# Substitutions in a nanobody against a bacterial nuclease-like domain

An isoleucine in a target loop is the most distinctive residue of this site: the starting nanobody surrounds it with side chains from CDR1, CDR3 and the framework. The target is a bacterial protein containing a Phage-Barnase-EndoU-ColicinE5/D-RelE like nuclease 3 domain. All structures here are computer models, and every effect on binding is predicted from them rather than measured.

Target sequence: MFKVKDPRGITVSLSRVCWNNHIIPEHPIMKHFHKEIKQTLEDPDCIFQSKISKTSHLYFRGHTHFKYGHFYLLVVVEIKVHHGYVKTSFPVYNLSKGGELLWKKD

Starting nanobody: QVQLVESGGGLVQPGRSLRLSCAASGYSGSILAMAWYRQAPGKQRELVASITIDGMTNYADSVKGRFTISRDNGKNTVYLQMNSLKPEDTAVYYCNVQEADYWGQGTQVTVSS

A model of the two together, with the target as the first chain:
Amino acid sequence: MFKVKDPRGITVSLSRVCWNNHIIPEHPIMKHFHKEIKQTLEDPDCIFQSKISKTSHLYFRGHTHFKYGHFYLLVVVEIKVHHGYVKTSFPVYNLSKGGELLWKKD
Amino acid sequence: QVQLVESGGGLVQPGRSLRLSCAASGYSGSILAMAWYRQAPGKQRELVASITIDGMTNYADSVKGRFTISRDNGKNTVYLQMNSLKPEDTAVYYCNVQEADYWGQGTQVTVSS
């Protein structure tokens, strides 16, 4: 689907397989937020390390939508050496801190 | 270290019910999303139901109206209530923590006369 650079210089990709077989089936509302996944990867509010898996990074960005209101978009990224791969994405109302804070917008 | 413990599987007759549980232990925070998947012999693993920390749910079309996913706010435990079971529901059912692509070992559900 796309590749982008995050603010740390890591290239992150979203595959057609992940979109069609994971994100959409798991979280169908995400069909409306494809652009917001890209925005969240390129310009997150913060990135946390997952407490559940050290190689999973949790990207959060706040969004306001005229129909869906205020929410954070979570994008879950699996980090492999020099690249990240999107695993899933869904909206949340509140930040739920994972583990270590890895990056924060000033 | 987080461990997922699935339970509640078994052999049942068509039309009966089962309730699956998946408990995440070794983690004191809130898990952001959990799901049930299933895999029948010779088939690809498929989503059954998902639930987020905010209670947003989704179901596969094949189980809508028969299965209900829920979670225990205090214990990172997710449940799958499976009513009106059919032979087509026979599979290994897996619990999944979506924020880390972390999976349980699976529990067998067999629906046959």

Residues are numbered sequentially along each chain, without an antibody numbering scheme. Substitutions are always in the binder. Each variant is built on and compared with the reference, the best design so far, initially the starting nanobody.

## 1. Val97 to Arg

Val97 in CDR3 rests against that isoleucine, target Ile52. Changing it to Arg is predicted to be severely damaging. No reliable binding arrangement emerges, possibly because a long, charged side chain suits this nonpolar contact poorly.

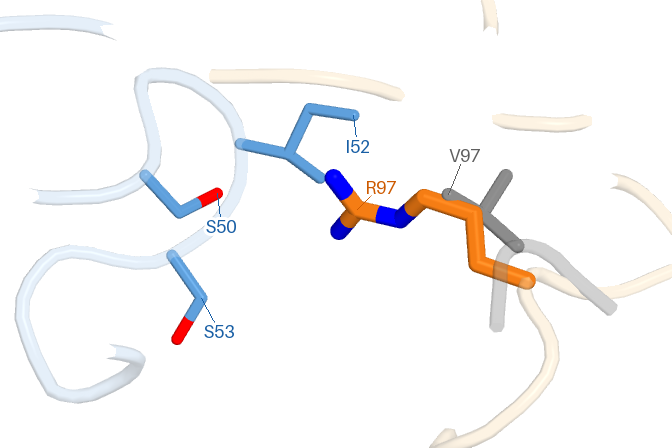
Val97 to Arg overlaid on the earlier pose, with the old side chain gray, the new one orange and target Ser50, Ile52 and Ser53 blue. Here and below, any dashes link polar atoms that lie close in one sampled model; the text follows the consensus of the predictions, so the two can differ.

## 2. Leu32 to Tyr and Glu99 to Ala

Leu32 in CDR1 touches target Leu74, Phe90 and Ser96, while Glu99 in CDR3 touches target Ile52. With Tyr and Ala in their places, the variant comes out far behind in the prediction. Its placement is uncertain. Crowding by the ring or lost contact from the shortened side chain could be responsible.

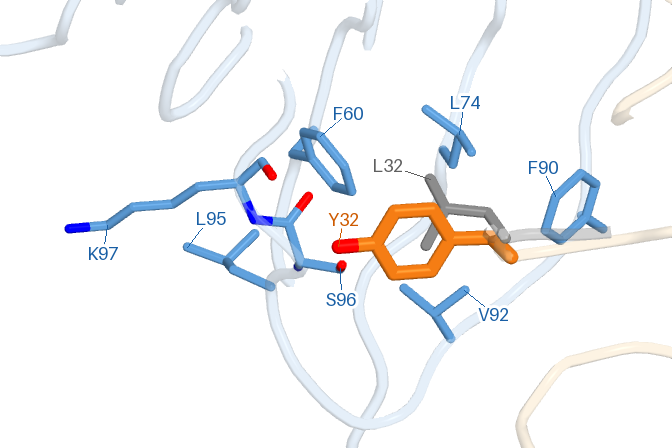
Leu32 to Tyr overlaid on the earlier pose, near target Leu74, Phe90 and Ser96.

## 3. Asn58 to Ile

Asn58 in CDR2 hydrogen-bonds to the backbone of target Pro25 and lies against target Pro28. Predicted affinity is lower with Ile. The Pro28 contact survives, but a hydrocarbon side chain cannot make the hydrogen bond, which probably accounts for the loss.

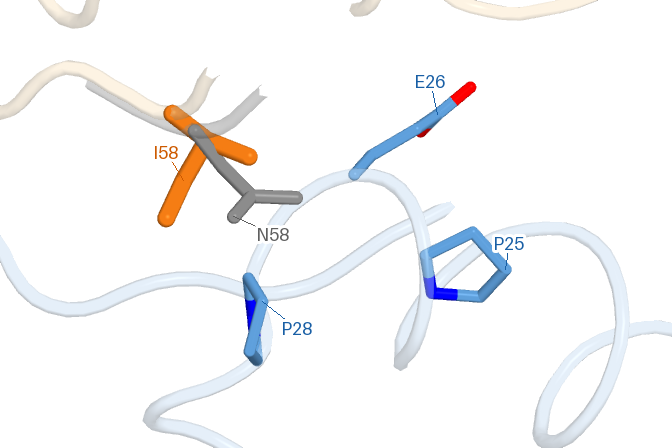
Asn58 to Ile beside target Pro25, Glu26 and Pro28.

## 4. Ser50 to Glu and Asp54 to Pro

In CDR2, binder Ser50 hydrogen-bonds to the backbone of target Glu26, and Asp54 to that of target Tyr93, which it also leans against. Substituting Glu and Pro, respectively, is predicted to be highly damaging. The complex cannot be modelled with confidence. Both hydrogen bonds are at risk, and Glu may bring negative charge near Glu26, but the effects cannot be separated.

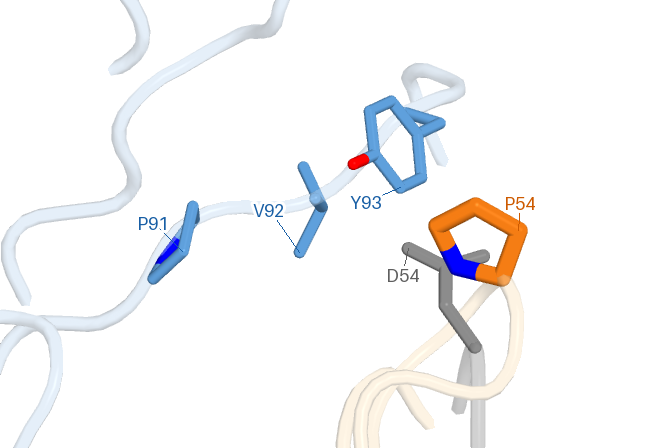
Asp54 to Pro beside target Pro91, Val92 and Tyr93.

## 5. Ser50 to His

Binder Ser50, the partner of the target Glu26 backbone, now changes alone, to His. Predicted affinity is much lower. His touches and hydrogen-bonds to target His27 instead, while binder Leu47 loses contact with target Pro25 and binder Gln98 no longer rests against Glu26. The new bond apparently cannot make up for the original one and the disturbed packing.

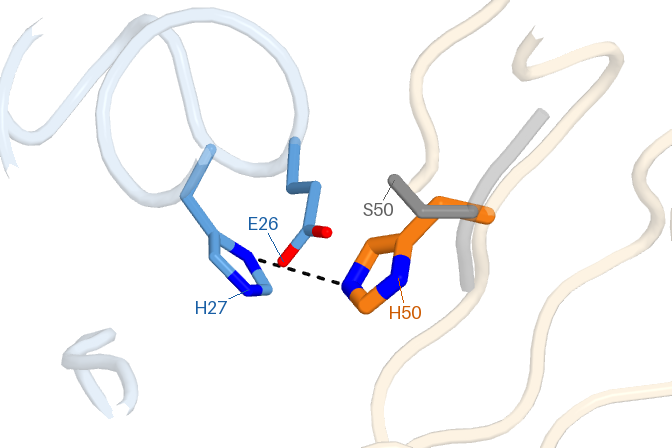
Ser50 to His with target Glu26 and His27.

## 6. Tyr27 to Gly and Tyr102 to Ser

Tyr27 in CDR1 contacts target Lys51 and Ile52, and Tyr102 in CDR3 also meets Ile52. Replacing them with Gly and Ser is predicted to be advantageous, and this variant becomes the reference.

Neither new residue keeps a lasting contact with the target. Binder Gln98 gains a hydrogen bond to target His22 and a contact with Thr88, while losing its bond to His27. Binder Glu99 gains a hydrogen bond to target Ser50, and binder Val97 leaves Ile52. Removing the rings may let CDR3 settle more favorably, although neither substitution can be credited alone.

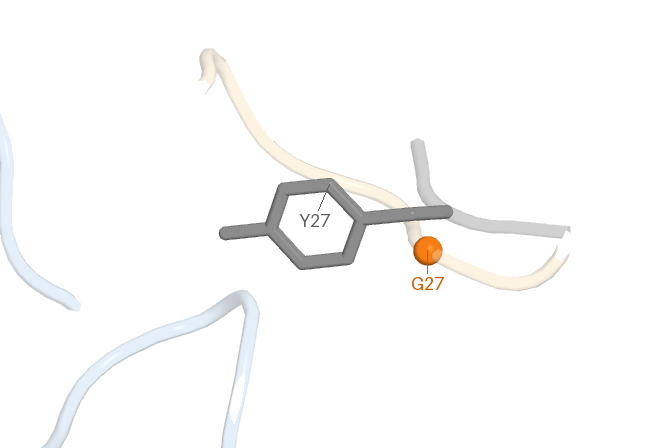
Tyr27 to Gly, with the earlier binder overlaid on the new pose and no target residue close enough to draw.

## 7. Gln98 to Pro

Gln98 in CDR3 now hydrogen-bonds to target His22 and Glu26 and touches both, along with Thr88. The Pro variant comes out ahead in the prediction and becomes the reference, retaining Gly27 and Ser102. Only the Thr88 contact remains, so the contacts do not explain the gain. Proline restricts the backbone and may hold CDR3 in a suitable shape.

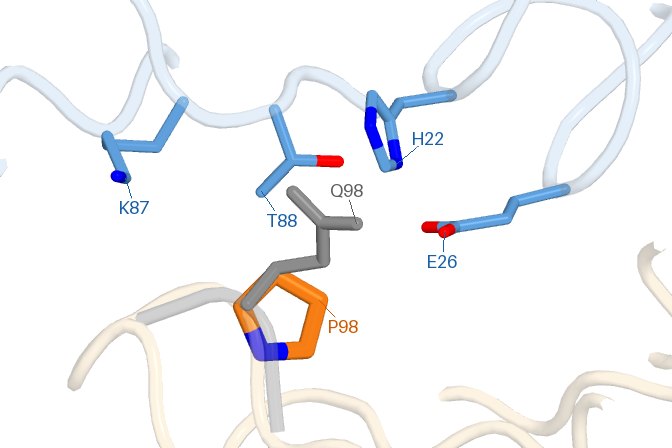
Gln98 to Pro among target His22, Glu26, Lys87 and Thr88.

## 8. Asp54 to Val

Asp54 in CDR2 still rests against target Tyr93 and hydrogen-bonds to its backbone. With Val here, predicted affinity is lower. Val touches target Val92 and Tyr93 but forms no hydrogen bond, suggesting that the polar link is worth more than added nonpolar contact.

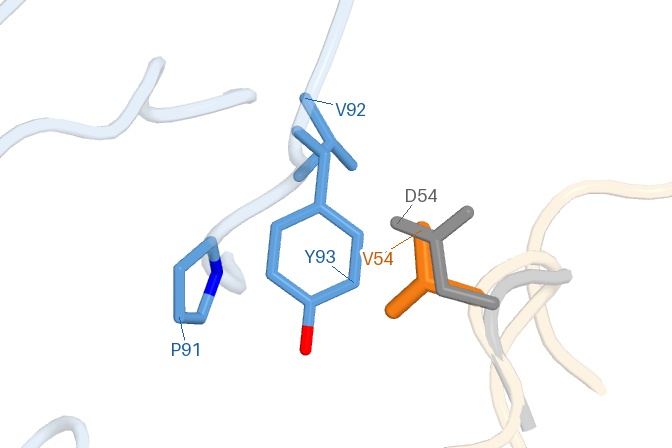
Asp54 to Val next to target Pro91, Val92 and Tyr93.

## 9. Pro98 to Lys

Pro98 in CDR3 sits against target Thr88. Lys in its place is predicted to be very damaging. Despite the nearby acidic target Glu26, no dependable pose results. A long, flexible side chain may fit poorly, and any backbone restraint from proline is gone.

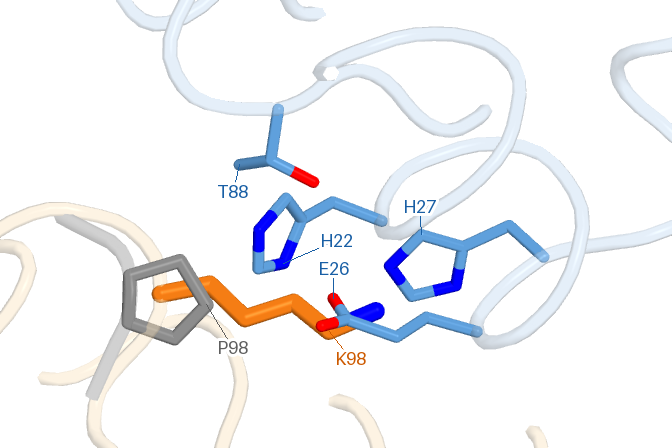
Pro98 to Lys overlaid on the earlier pose, near target His22, Glu26, His27 and Thr88.

## 10. Ser28 to Glu and Ile53 to Leu

In the reference, Ser28 in CDR1 hydrogen-bonds to the backbone of target Lys51, and Ile53 in CDR2 only grazes target Ser96. The variant with Glu28 and Leu53 comes out far behind in the prediction. It binds in another pose, with Glu28 against target Phe90 and Leu53 against target Phe71 and Tyr93. Losing the serine's bond may contribute, though Leu53 could also play a part.

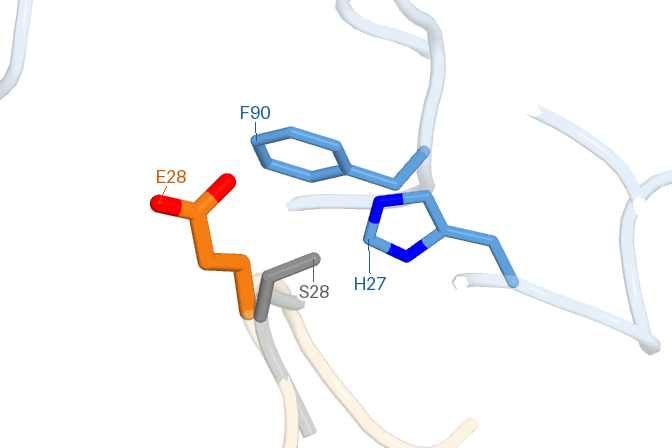
Ser28 to Glu near target His27 and Phe90, with the earlier binder overlaid on the new pose.

## 11. Ser28 to Trp

Ser28, with its bond to the target Lys51 backbone, changes alone to Trp. Predicted affinity is far lower. The nanobody again repositions, bringing Trp against target His70, Phe71, Tyr72 and Tyr93. These aromatic contacts apparently do not compensate for the arrangement that the small serine supports.

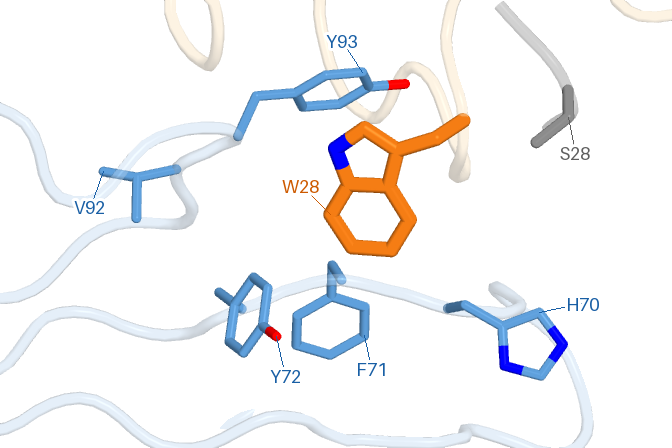
Ser28 to Trp among target His70, Phe71, Tyr72 and Tyr93, with the earlier binder overlaid on the new pose.

## 12. Ile53 to Gln and Asp54 to Ile

Ile53 brushes target Ser96, and its CDR2 neighbor Asp54 bonds to the target Tyr93 backbone. Changing them to Gln and Ile is predicted to be strongly damaging. Gln53 skims target Asn94 and Ser96, while Ile54 touches target Val92 and Tyr93 without a hydrogen bond. Binder Leu32 trades target Leu58 for Phe90, and binder Ser28 loses its bond to Lys51. The missing backbone bonds are a plausible cause, but neither substitution is isolated.

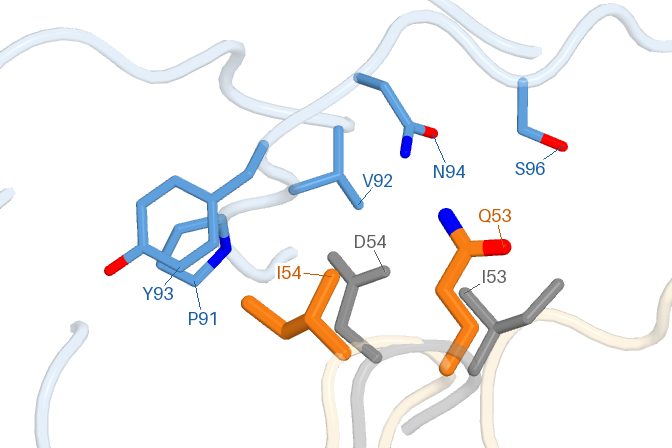
Asp54 to Ile and Ile53 to Gln alongside target Val92, Tyr93, Asn94 and Ser96.

## 13. Asp54 to Trp

Asp54, the binder's link to target Tyr93, is replaced by Trp. The variant falls far behind in the prediction, and its position on the target is unresolved. Like Val, Trp lacks the carboxylate that bonds to the backbone, and its bulk may add to the penalty.

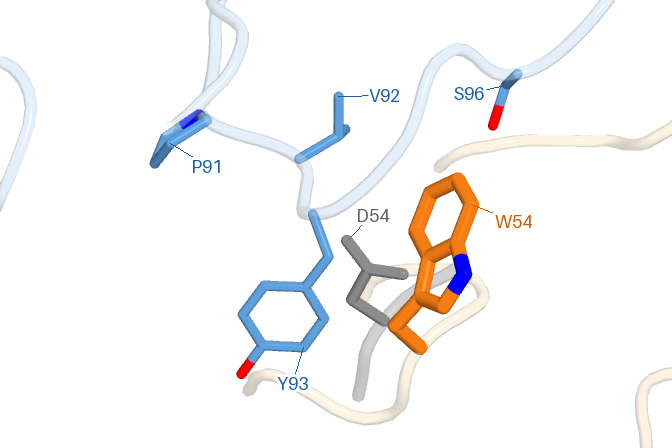
Asp54 to Trp overlaid on the earlier pose, near target Pro91, Val92, Tyr93 and Ser96.

## 14. Ser28 to Gln

Gln replaces Ser28, the CDR1 partner of the target Lys51 backbone. Predicted affinity is much lower. Gln contacts target Phe90 instead, and binder Asp54 no longer rests against target Tyr93. Together with the Glu and Trp variants, this suggests that the position needs a short side chain as well as a polar one.

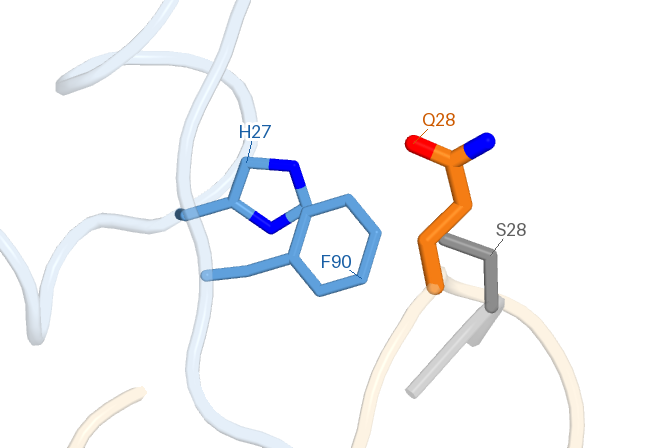
Ser28 to Gln near target His27 and Phe90, with the earlier binder overlaid on the new pose.

## 15. Ser50 to Gly and Asp54 to Tyr

Binder Ser50 and Asp54 touch target Glu26 and Tyr93, respectively, and bond to their backbones. The combination of Gly50 and Tyr54 is predicted to be severely damaging. It yields no trustworthy model of the complex. Gly removes the hydroxyl and Tyr replaces the carboxylate with a large ring, so either or both could be responsible.

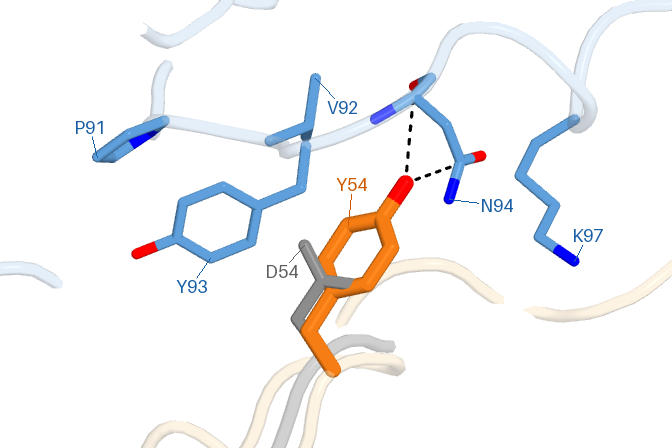
Asp54 to Tyr near target Val92, Tyr93, Asn94 and Lys97.

## 16. Ala100 to Gln

Ala100 in CDR3 lies against target Ile52. With Gln here, the variant comes out far behind in the prediction. The nanobody cannot be placed reliably, perhaps because a spot that suits a methyl group has little room for a longer, polar side chain.

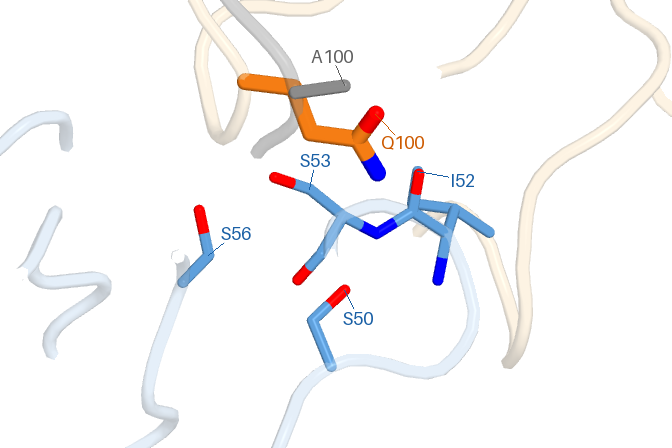
Ala100 to Gln overlaid on the earlier pose, near target Ser50, Ile52, Ser53 and Ser56.

## 17. Ser50 to Lys and Thr52 to Asp

In CDR2, binder Ser50 bonds to the target Glu26 backbone and Thr52 contacts target Phe90. Substituting Lys and Asp lowers predicted affinity sharply. No convincing pose is found. Lys probably cannot reproduce the serine's short bond, and Asp would put a charge against an aromatic ring, but their contributions are not separable.

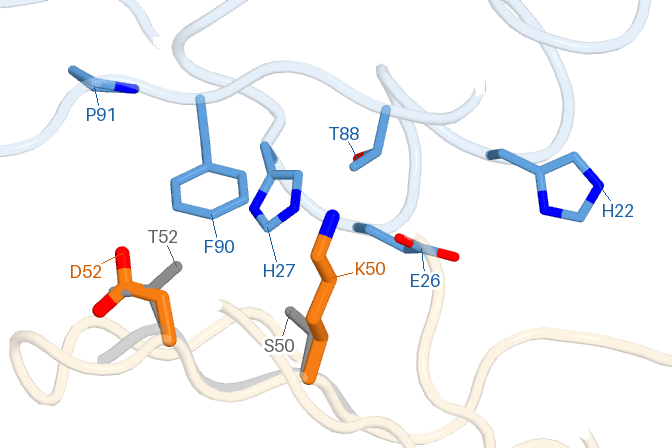
Ser50 to Lys and Thr52 to Asp overlaid on the earlier pose, near target Glu26, His27, Thr88 and Phe90.

## The final design and what the target favors

The best design is variant 7, carrying Tyr27 to Gly, Gln98 to Pro and Tyr102 to Ser. It comes out far ahead of the starting nanobody in the prediction, and its interface is modelled with confidence.

Final nanobody: QVQLVESGGGLVQPGRSLRLSCAASGGSGSILAMAWYRQAPGKQRELVASITIDGMTNYADSVKGRFTISRDNGKNTVYLQMNSLKPEDTAVYYCNVPEADSWGQGTQVTVSS

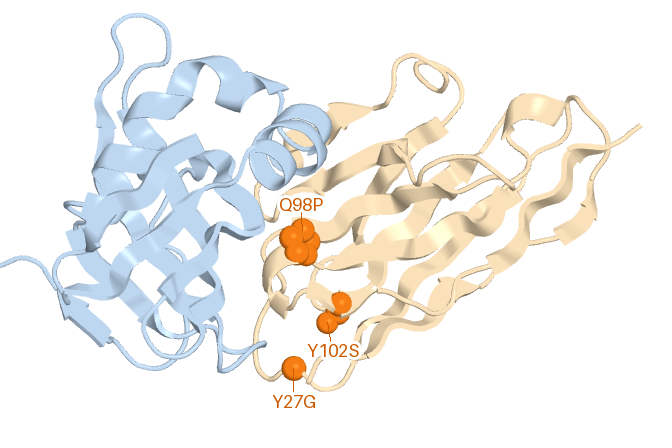
The final complex, with the target pale blue, the binder pale orange and side chains that differ from the start shown as orange spheres.

The predictions favor short polar side chains that bond to the target backbone: binder Ser28 to Lys51, Ser50 to Glu26, Asp54 to Tyr93 and Asn58 to Pro25. Each has a single substitution that lowers predicted affinity. Binder Tyr37, never varied, adds hydrogen bonds to target His22 and Glu26.

The target's nonpolar surfaces are met mostly by compact side chains. Binder Val2, Ile31 and Ala100 surround target Ile52, joined by Glu99, which also bonds to target Ser50 and Ser56. Binder Leu32 covers target Leu58 and Leu74, while binder Ala33 and Thr52 meet target Phe90. Binder Asp101 has lost its initial salt bridge to target Lys87 and sits near the like-charged Glu78, an untested possible weakness.

Overall, the predictions favor Pro at binder position 98 and small residues at 27 and 102, taken as a pair. They disfavor long polar or charged side chains at 97, 98 and 100, larger residues at 28 and 50, and trading a hydrogen bond to the target backbone for hydrophobic contact.